The target is a biotin/lipoyl-binding protein from a Bacillota bacterium.

Target sequence: MTLYKVTIEDRVYEVKVEEIETKGAVKTEAVTKETPKTSATQTETVDGTPVPAPLAGTVLSVKVKVGDKVSAGDVLLSLEALKLENEIVSPVAGTVAQIVSTGESVAANQVIAIIN

Starting antibody Fv, numbered sequentially along each chain: VH: EVQLQESGPSLVKPSQTLSLTCSVTGDSITNGLWSWIRKFPGNKLEYMGYIYYSGKTYYHPSLKSRISITRDTSKNQYYLQLNSVTTEDTATYYCARNNLDYWGQGTSVTVSS VL: DIVLTQSPATLSVTPGDSVSLSCRASQSVNNKLHWYQQKSHESPRLLIKYATTLESGIPSRFSGSGSGTDFTLSINSVETEDFGMYFCQQKDDLPPTFGGGTKLEIK

Predicted starting complex, target first:
Amino acid sequence: MTLYKVTIEDRVYEVKVEEIETKGAVKTEAVTKETPKTSATQTETVDGTPVPAPLAGTVLSVKVKVGDKVSAGDVLLSLEALKLENEIVSPVAGTVAQIVSTGESVAANQVIAIIN
Amino acid sequence: EVQLQESGPSLVKPSQTLSLTCSVTGDSITNGLWSWIRKFPGNKLEYMGYIYYSGKTYYHPSLKSRISITRDTSKNQYYLQLNSVTTEDTATYYCARNNLDYWGQGTSVTVSS
Amino acid sequence: DIVLTQSPATLSVTPGDSVSLSCRASQSVNNKLHWYQQKSHESPRLLIKYATTLESGIPSRFSGSGSGTDFTLSINSVETEDFGMYFCQQKDDLPPTFGGGTKLEIK
């Protein structure tokens, strides 16, 4: 039902997302036909584990700062989505390399933190 | 309120595969981090691994060759598969959320001929 | 792996006593040390997170202290419902590890 725009290596594709061999979770992600406007800087080449937003929402509070050490399952921030507070936890142990700010609006699957 | 419930066989023969299910209510496995932990006879606890809401997994290095953690988001369930079991895998198995703030009640599994 | 050594292995007390349970890590775990209670025939229950933070719904007679390698769980005026096993866990390094437990039993 929904067309997605998927950007891969600065190329934008219009796709209908179909589950071929995944775990049956991700079906569809809609994106406009534009290439990413955010210029990549050399800093985004940092080896890190991205933390994607599970759904669109607003950052209510940030519990950690860049440079903090975290463990898998540690709370990084809370996100207001669907009028509920969602605690977003780290998938891995490491050091917080990047994190979004309180009050920021985020889209589903947007990278909201990077853990090195 | 968040609840986790383990289910699966209580007896498995050596060399077979242990398969367990964690059913989650009161929360969605499409967010958060979902763990398996086991408790051996003698009260030794071992963290086995997790599945993160993105689908990313982590496995204890000692289990990595024979463990698999998967999920079915439409059923709000996640699963443990442990291959080639031995009697040393006899334990109570728990599922748990995030920083282990909610645990299932546990399911006892015996590996015996 | 980071080894957590809990002492004593067993602590026998009378209700109303105040007690301290020790957890020592083989290397620094900063504040990433957590405490769980497990009563007979129950699953573990989180008591203290990040060494000192009391989990919601846990009575204020429980408290945690320490950082680095030496950690203490204190129970001020033990109640009959407090008897059971107590485990510490570190999540500073993978794999997460647990201590061997302290059994708190009635004298």
């Amino acid at each position: 039902m929904t067309l997605y725009k998927v950007t891969i290596e600065d190329r934008v594709y219009e796709v209908k997302v179909e589950e071929i061999e995944t775990k049956g979770a991700v079906k569809t992600e809609a994106v406009t036909k534009e290439t990413p406007k955010t210029s990549a800087t050399q800093t985004e080449t940092v080896d890190g584990t991205p933390v994607p937003a599970p759904l669109a929402g607003t950052v209510l509070s940030v519990k950690v700062k860049v440079g903090d050490k975290v463990s898998a399952g540690d709370v990084l921030l809370s996100l207001e989505a669907l009028k509920l507070e969602n605690e977003i936890v780290s998938p891995v142990a490491g050091t917080v390399a990047q994190i979004v700010s309180t009050g920021e609006s985020v889209a589903a699957n947007q990278v909201i933190a990077i853990i090195n | 309120e968040v609840q986790l419930q383990e289910s699966g066989p209580s007896l498995v023969k050596p060399s077979q595969t242990l398969s367990l299910t964690c059913s989650v209510t009161g929360d969605s496995i499409t967010n958060g981090l979902w763990s398996w932990i086991r408790k051996f006879p003698g009260n030794k606890l071992e963290y086995m691994g997790y599945i993160y809401y993105s689908g990313k997994t982590y496995y204890h290095p000692s289990l990595k060759s024979r463990i698999s953690i998967t999920r079915d988001t439409s059923k709000n369930q996640y699963y443990l598969q442990l291959n080639s079991v031995t009697t040393e895998d006899t334990a109570t198995y728990y599922c748990a959320r995030n920083n282990l703030d909610y645990w299932g009640q546990g399911t006892s599994v015996t590996v015996s001929s | 792996d980071i080894v957590l050594t809990q002492s004593p292995a067993t602590l026998s007390v009378t209700p109303g006593d105040s007690v301290s349970l020790s957890c020592r890590a083989s290397q620094s775990v900063n504040n990433k040390l957590h405490w769980y209670q497990q009563k007979s025939h129950e699953s573990p229950r989180l008591l203290i997170k990040y060494a000192t933070t009391l989990e919601s719904g846990i009575p204020s007679r429980f408290s945690g202290s320490g950082s680095g390698t030496d950690f203490t769980l204190s129970i001020n005026s033990v109640e009959t419902e407090d008897f059971g096993m107590y485990f510490c866990q570190q999540k500073d390094d993978l794999p997460p590890t647990f201590g061997g437990g302290t059994k708190l039993e009635i004298k």

All structures and binding effects here are computed estimates that experiments would need to confirm.

## Design 1

With heavy lysine 56 to glutamate, light valine 29 to isoleucine, light asparagine 30 to serine and light lysine 91 to phenylalanine, which is predicted to bind more strongly, the variant or the starting antibody? The starting antibody, by a wide predicted margin.

Heavy Lys56 rests against target Thr49, and light Lys91 hydrogen-bonds through its backbone to target Ser71. The other two positions contribute little contact. The variant has no reliable pose, and no single mutation can be blamed.

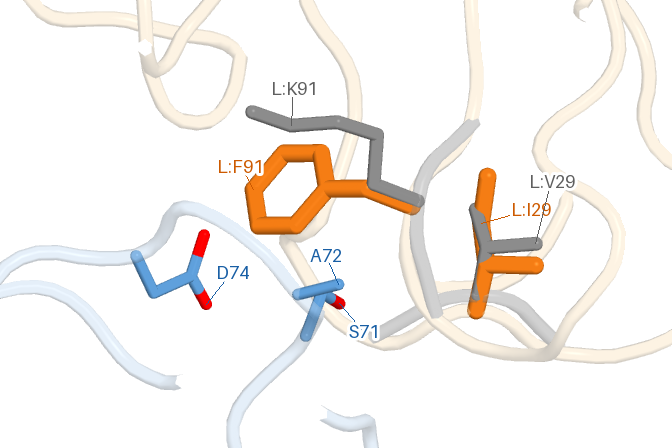
Light lysine 91 to phenylalanine and valine 29 to isoleucine near target Ser71, Ala72 and Asp74, with old side chains gray, new ones orange and target residues blue. In every panel, a dashed line is a polar contact in that particular model; a bond that most other predictions lack is treated as absent in the text.

## Design 2

Does heavy asparagine 99 to tryptophan hurt binding? Yes, predicted binding suffers badly.

Asn99, in CDR-H3, only grazes target Gly73. The variant cannot be placed with confidence, perhaps because the bulky ring is hard to accommodate with this particular set of neighbours.

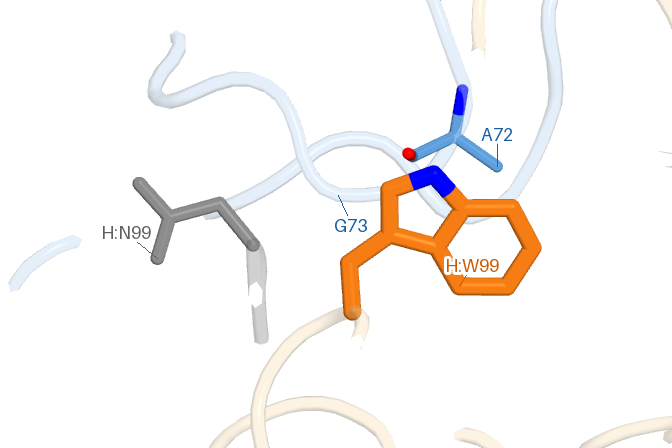
Heavy asparagine 99 to tryptophan beside target Ala72 and Gly73.

## Design 3

Does light lysine 91 to arginine gain or lose affinity? It loses a great deal of predicted affinity.

Arginine keeps both the positive charge and the CDR-L3 backbone that bonds to target Ser71, yet no dependable pose emerges. The contacts do not explain this.

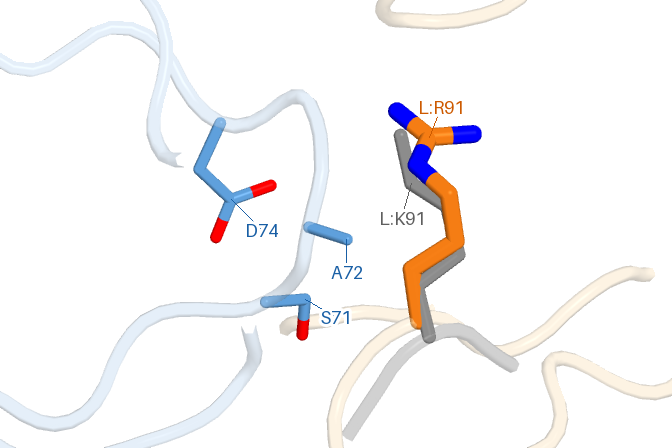
Light lysine 91 to arginine near target Ser71, Ala72 and Asp74.

## Design 4

After heavy tyrosine 52 to phenylalanine, light asparagine 30 to threonine and light tyrosine 50 to tryptophan, does the binder attach better? No, it is expected to attach far less well.

Heavy Tyr52 lies along target Val89, Ser90 and Pro91, hydrogen-bonding to the Val89 backbone. Light Tyr50 bonds to target Asp74, while light Asn30 just brushes target Lys69. Both ring swaps remove a hydroxyl, which may be why the pose becomes uncertain.

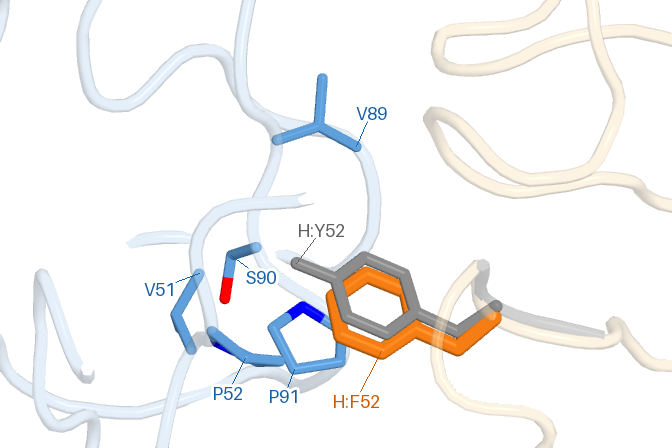
Heavy tyrosine 52 to phenylalanine near target Val89, Ser90 and Pro91.

## Design 5

Do heavy asparagine 31 to glycine, heavy tyrosine 52 to glutamate and light aspartate 92 to glycine improve complementarity? No, modelled binding worsens sharply, with no settled pose.

Heavy Asn31 and light Asp92 make only glancing contacts. Losing the Tyr52 ring from target Pro91 is a plausible cause, though two new glycines could also loosen the loops.

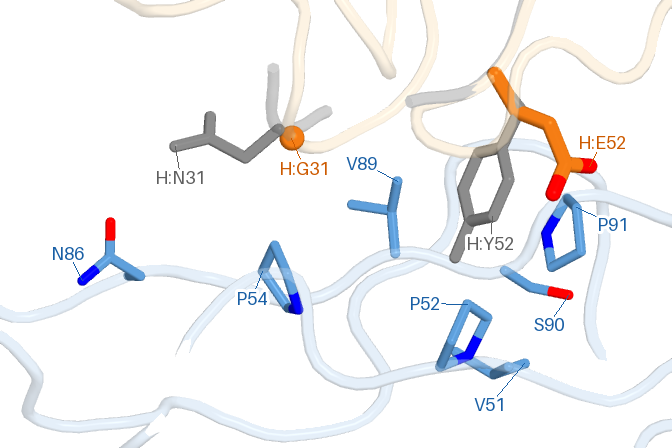
Heavy tyrosine 52 to glutamate and asparagine 31 to glycine near target Pro54, Asn86, Val89 and Pro91.

## Design 6

Which ranks higher, light tyrosine 50 to arginine or the current lead? The lead, still the starting antibody, is predicted to bind much more strongly.

Tyr50, in CDR-L2, both presses against and hydrogen-bonds to target Asp74. Arginine could in principle form a salt bridge, but no convincing pose appears. Opposite charge seems a poor substitute for tyrosine's shape and hydroxyl.

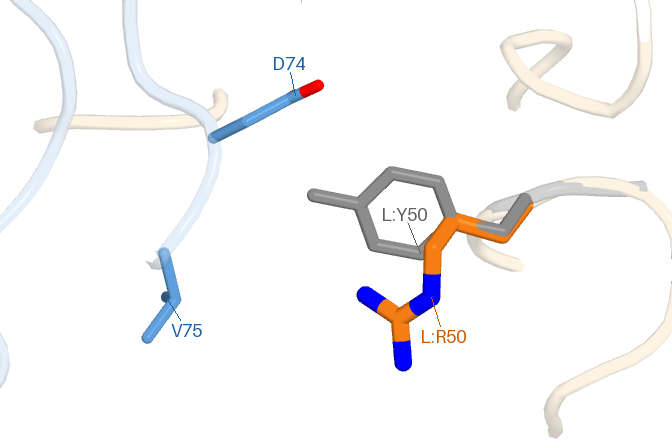
Light tyrosine 50 to arginine beside target Asp74 and Val75.

## Design 7

Is there a cost to combining heavy threonine 57 to alanine with light lysine 91 to arginine, aspartate 92 to tyrosine and leucine 94 to threonine? No, predicted binding improves greatly, and all four enter the new lead.

Light Tyr92 packs against target Lys69, and light Arg91 keeps the backbone bond to target Ser71. Neither heavy 57 nor light 94 makes steady contact, before or after. Elsewhere, heavy Tyr58 meets target Val92 and light Lys32 gains a salt bridge to target Asp74, while heavy Asn98 leaves target Val89. Credit cannot be divided, but Arg91, costly alone, is tolerated in this company.

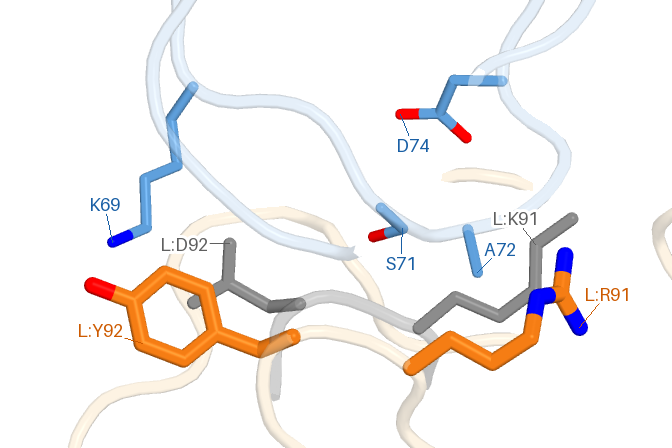
Light lysine 91 to arginine and aspartate 92 to tyrosine near target Lys69, Ser71 and Asp74.

## Design 8

What happens to affinity with heavy glycine 32 to proline, heavy leucine 33 to isoleucine, heavy tyrosine 58 to glutamine and light lysine 32 to arginine? Computed affinity falls steeply, leaving no reliable pose.

In the lead, heavy Leu33 sits on target Ala72 and heavy Tyr58 on target Val92. Light Lys32 engages target Lys69, Val70 and Asp74. Reshaping these contacts could be responsible, as could stiffening CDR-H1 with proline.

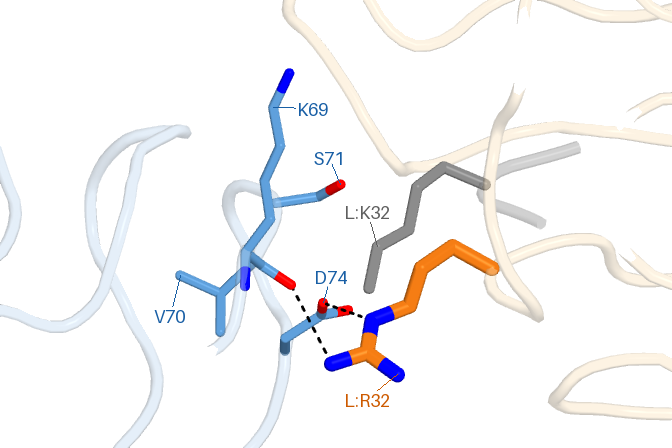
Light lysine 32 to arginine near target Lys69, Val70 and Asp74.

## Design 9

Does the binder hold on better after heavy asparagine 31 to leucine, heavy glycine 32 to phenylalanine and light lysine 32 to glutamate? No, its predicted grip is far weaker, and its placement uncertain.

The two heavy residues only skim target Asn86 and Val89. Light Lys32, however, pairs with target Asp74, so glutamate would probably turn attraction into repulsion. Crowding by phenylalanine may also contribute.

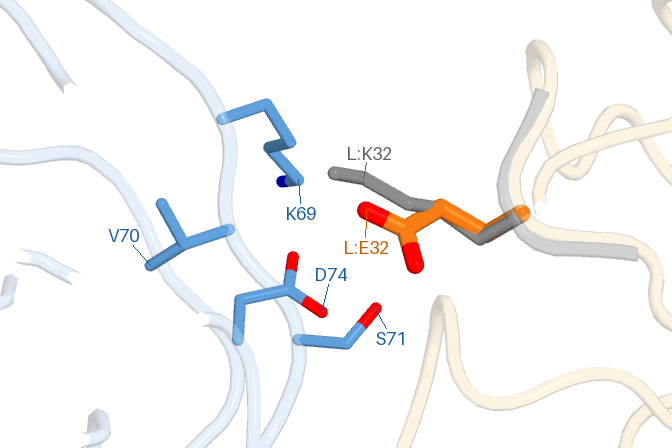
Light lysine 32 to glutamate near target Lys69, Val70 and Asp74.

## Design 10

Is the fit improved by heavy leucine 33 to histidine, tyrosine 52 to valine and asparagine 99 to histidine, plus light asparagine 30 to tyrosine? No, modelled binding is much worse.

Valine cannot reproduce the hydrogen bond from heavy Tyr52, and histidine brings polarity to the heavy Leu33 contact with target Ala72. Heavy Asn99, which now bonds to the target Gly73 backbone, changes too. Without a trustworthy pose, these remain possible causes.

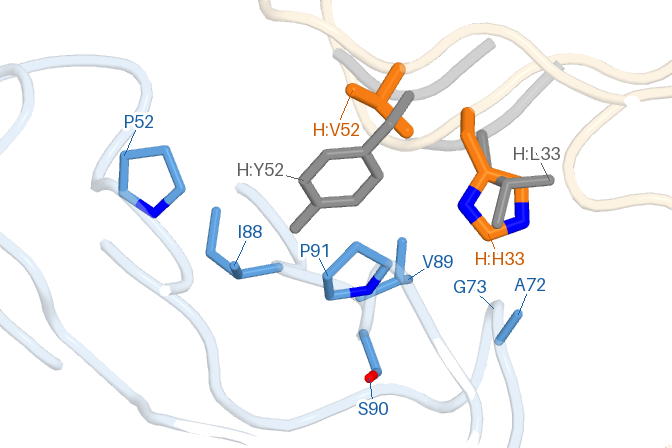
Heavy tyrosine 52 to valine and leucine 33 to histidine near target Ala72, Val89 and Pro91.

## Design 11

Which is expected to bind more strongly, the current lead or a variant with heavy tyrosine 50 to arginine, light lysine 32 to aspartate and light tyrosine 50 to phenylalanine? The lead appears far stronger in the prediction.

Heavy Tyr50 touches target Ala72 and bonds to the target Pro91 backbone. The light mutations remove two polar partners of target Asp74 and put a like charge nearby. Together these losses may explain why no clear pose forms.

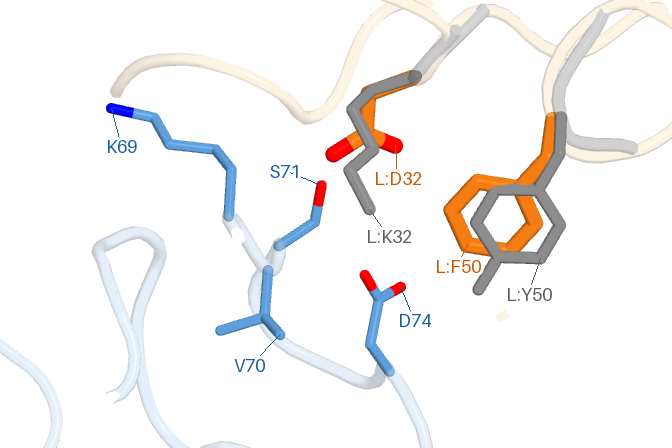
Light lysine 32 to aspartate and tyrosine 50 to phenylalanine near target Lys69 and Asp74.

## Design 12

Would heavy leucine 33 to proline harm binding? Yes, the predicted harm is large, and the pose becomes unreliable.

Leu33 offers a nonpolar surface to the methyl group of target Ala72. Proline has less reach and constrains the backbone, so it probably disturbs that packing or the shape of CDR-H1.

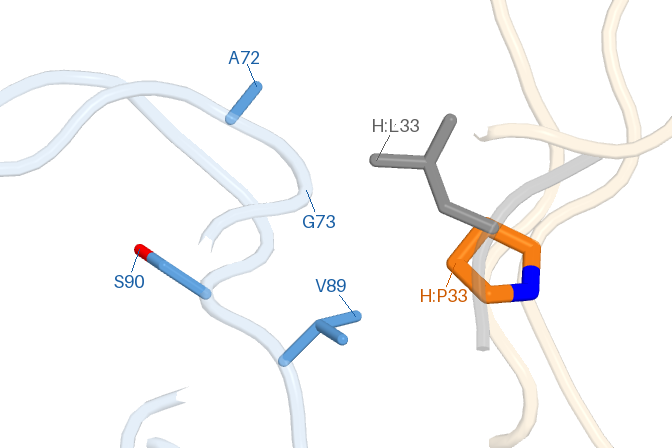
Heavy leucine 33 to proline near target Ala72 and Gly73.

## Design 13

Does light tyrosine 92 to leucine raise or lower affinity? It raises predicted affinity, and leucine is carried forward.

Tyr92 packs against target Lys69, whereas leucine only brushes target Lys69, Ser71 and Ala93. The contacts do not explain the gain, but the ring is evidently unnecessary here.

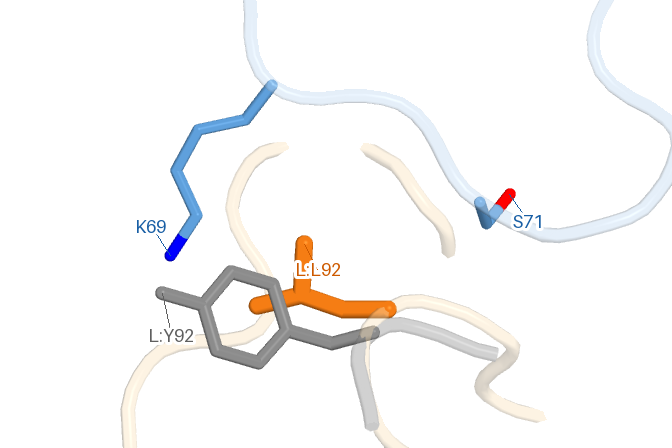
Light tyrosine 92 to leucine near target Lys69 and Ser71.

## Design 14

Does the binder attach better with heavy leucine 33 to isoleucine, tyrosine 50 to methionine and tyrosine 52 to methionine? No, it is expected to attach much less well, with no dependable pose.

The two CDR-H2 tyrosines pack around target Pro91 and bond to the backbone at target Pro91 and Val89. Methionine lacks both ring and hydroxyl, so hydrophobicity alone seems insufficient, although Ile33 may share the blame.

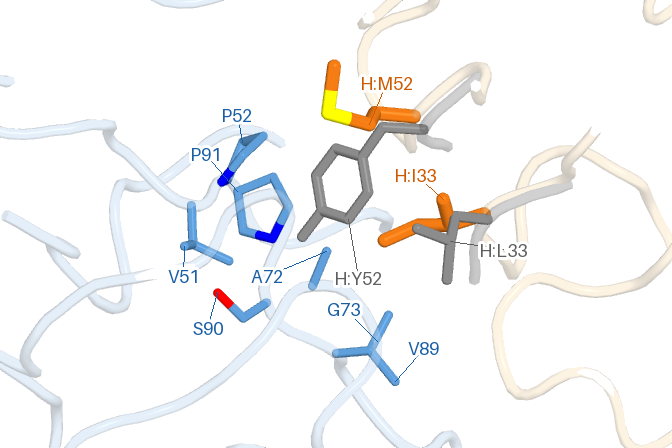
Heavy tyrosine 52 to methionine and leucine 33 to isoleucine near target Ala72, Val89 and Pro91.

## Design 15

Does heavy lysine 56 to glutamate improve complementarity? Yes, computed binding improves, and glutamate joins the lead.

Neither side chain makes steady target contact in this background. Longer-range electrostatics might help, but the contacts give no explanation. The same mutation was part of design 1, showing how a poor combination can contain a mutation that proves useful elsewhere.

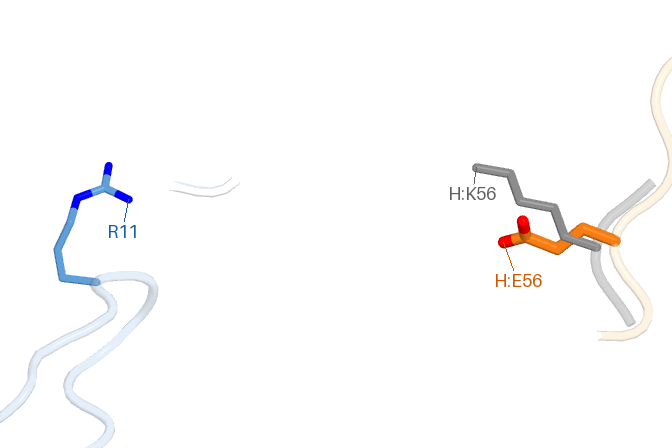
Heavy lysine 56 to glutamate with target Arg11.

## Design 16

How does a variant with heavy asparagine 99 to tryptophan, light asparagine 30 to serine and light leucine 92 to aspartate rank against the current lead? It is predicted to bind more strongly, and becomes the lead.

The restored light Asp92 forms a salt bridge with target Lys69, which light residue 30 no longer brushes. Heavy Trp99, costly in design 2, grazes target Gly73 and Asp74 as asparagine did. Heavy Asn98 and light Arg91 gain hydrogen bonds to the backbone of target Gly73 and Ala72, respectively, and heavy Ser54 meets target Pro52. The salt bridge plausibly helps, but its effect is not isolated.

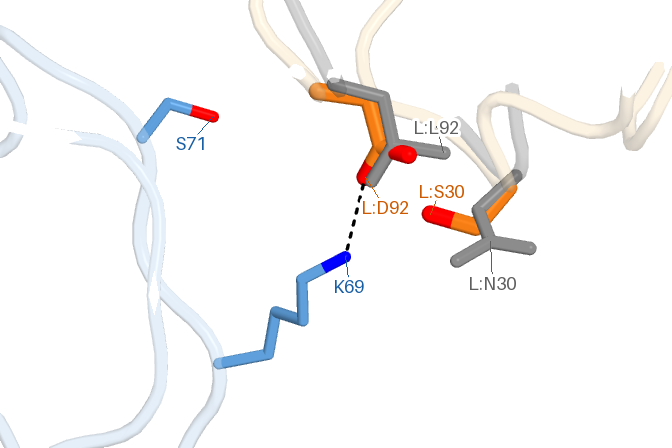
Light leucine 92 to aspartate and asparagine 30 to serine near target Lys69 and Ser71.

## Design 17

Does binding suffer from heavy serine 54 to lysine with light tyrosine 50 to arginine, aspartate 92 to leucine and threonine 94 to isoleucine? Yes, predicted binding drops sharply, and no reliable pose remains.

All four positions touch the target. Light Thr94 now rests on target Val92 and bonds to the target Ala93 backbone, which isoleucine's side chain cannot do. Leucine forfeits the salt bridge to target Lys69, and light Arg50 was already costly alone.

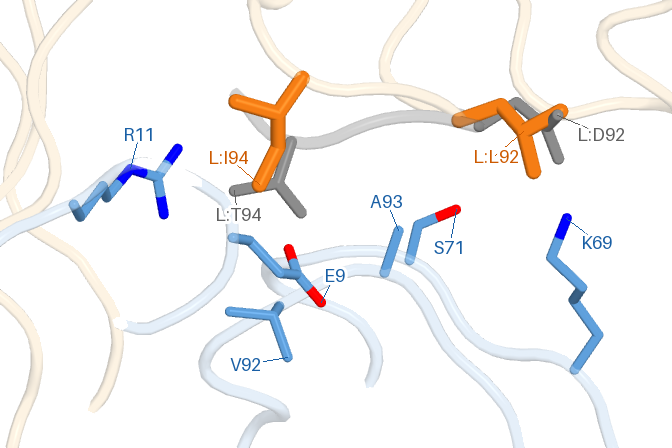
Light threonine 94 to isoleucine and aspartate 92 to leucine near target Lys69, Val92 and Ala93.

## What this target wants

Design 16 is the best overall, with a confidently modelled interface and far stronger predicted binding than the start. It carries heavy Glu56, Ala57 and Trp99, and light Ser30, Arg91 and Thr94.

Its sequence: VH: EVQLQESGPSLVKPSQTLSLTCSVTGDSITNGLWSWIRKFPGNKLEYMGYIYYSGEAYYHPSLKSRISITRDTSKNQYYLQLNSVTTEDTATYYCARNWLDYWGQGTSVTVSS VL: DIVLTQSPATLSVTPGDSVSLSCRASQSVSNKLHWYQQKSHESPRLLIKYATTLESGIPSRFSGSGSGTDFTLSINSVETEDFGMYFCQQRDDTPPTFGGGTKLEIK

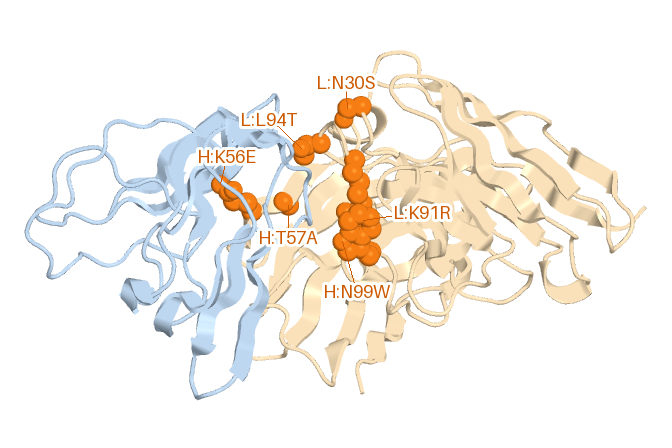
The final complex, with the target pale blue, the binder pale orange and side chains that differ from the start as orange spheres.

On the heavy chain, the predictions favor tyrosines at 50, 52, 53 and 58, which supply packing and backbone hydrogen bonds around target Pro52 and Val89 to Val92. They also favor leucine at 33 against target Ala72, with Asn98 bonding to target Gly73.

On the light chain, they favor polar partners: Tyr50 for target Asp74, Lys32 and Asp92 for target Lys69, Arg91 for target Ser71 and Ala72, and Thr94 for target Ala93. Position 92 also accepts tyrosine or leucine in some backgrounds.

The clearest things to avoid are proline at heavy 33 and arginine at light 50. Replacing heavy Tyr52 or light Lys32 also always fares poorly in the predictions, though only combinations are tested. Light Arg91 and heavy Trp99 are favored only alongside other mutations, so each needs judging in the design that will carry it.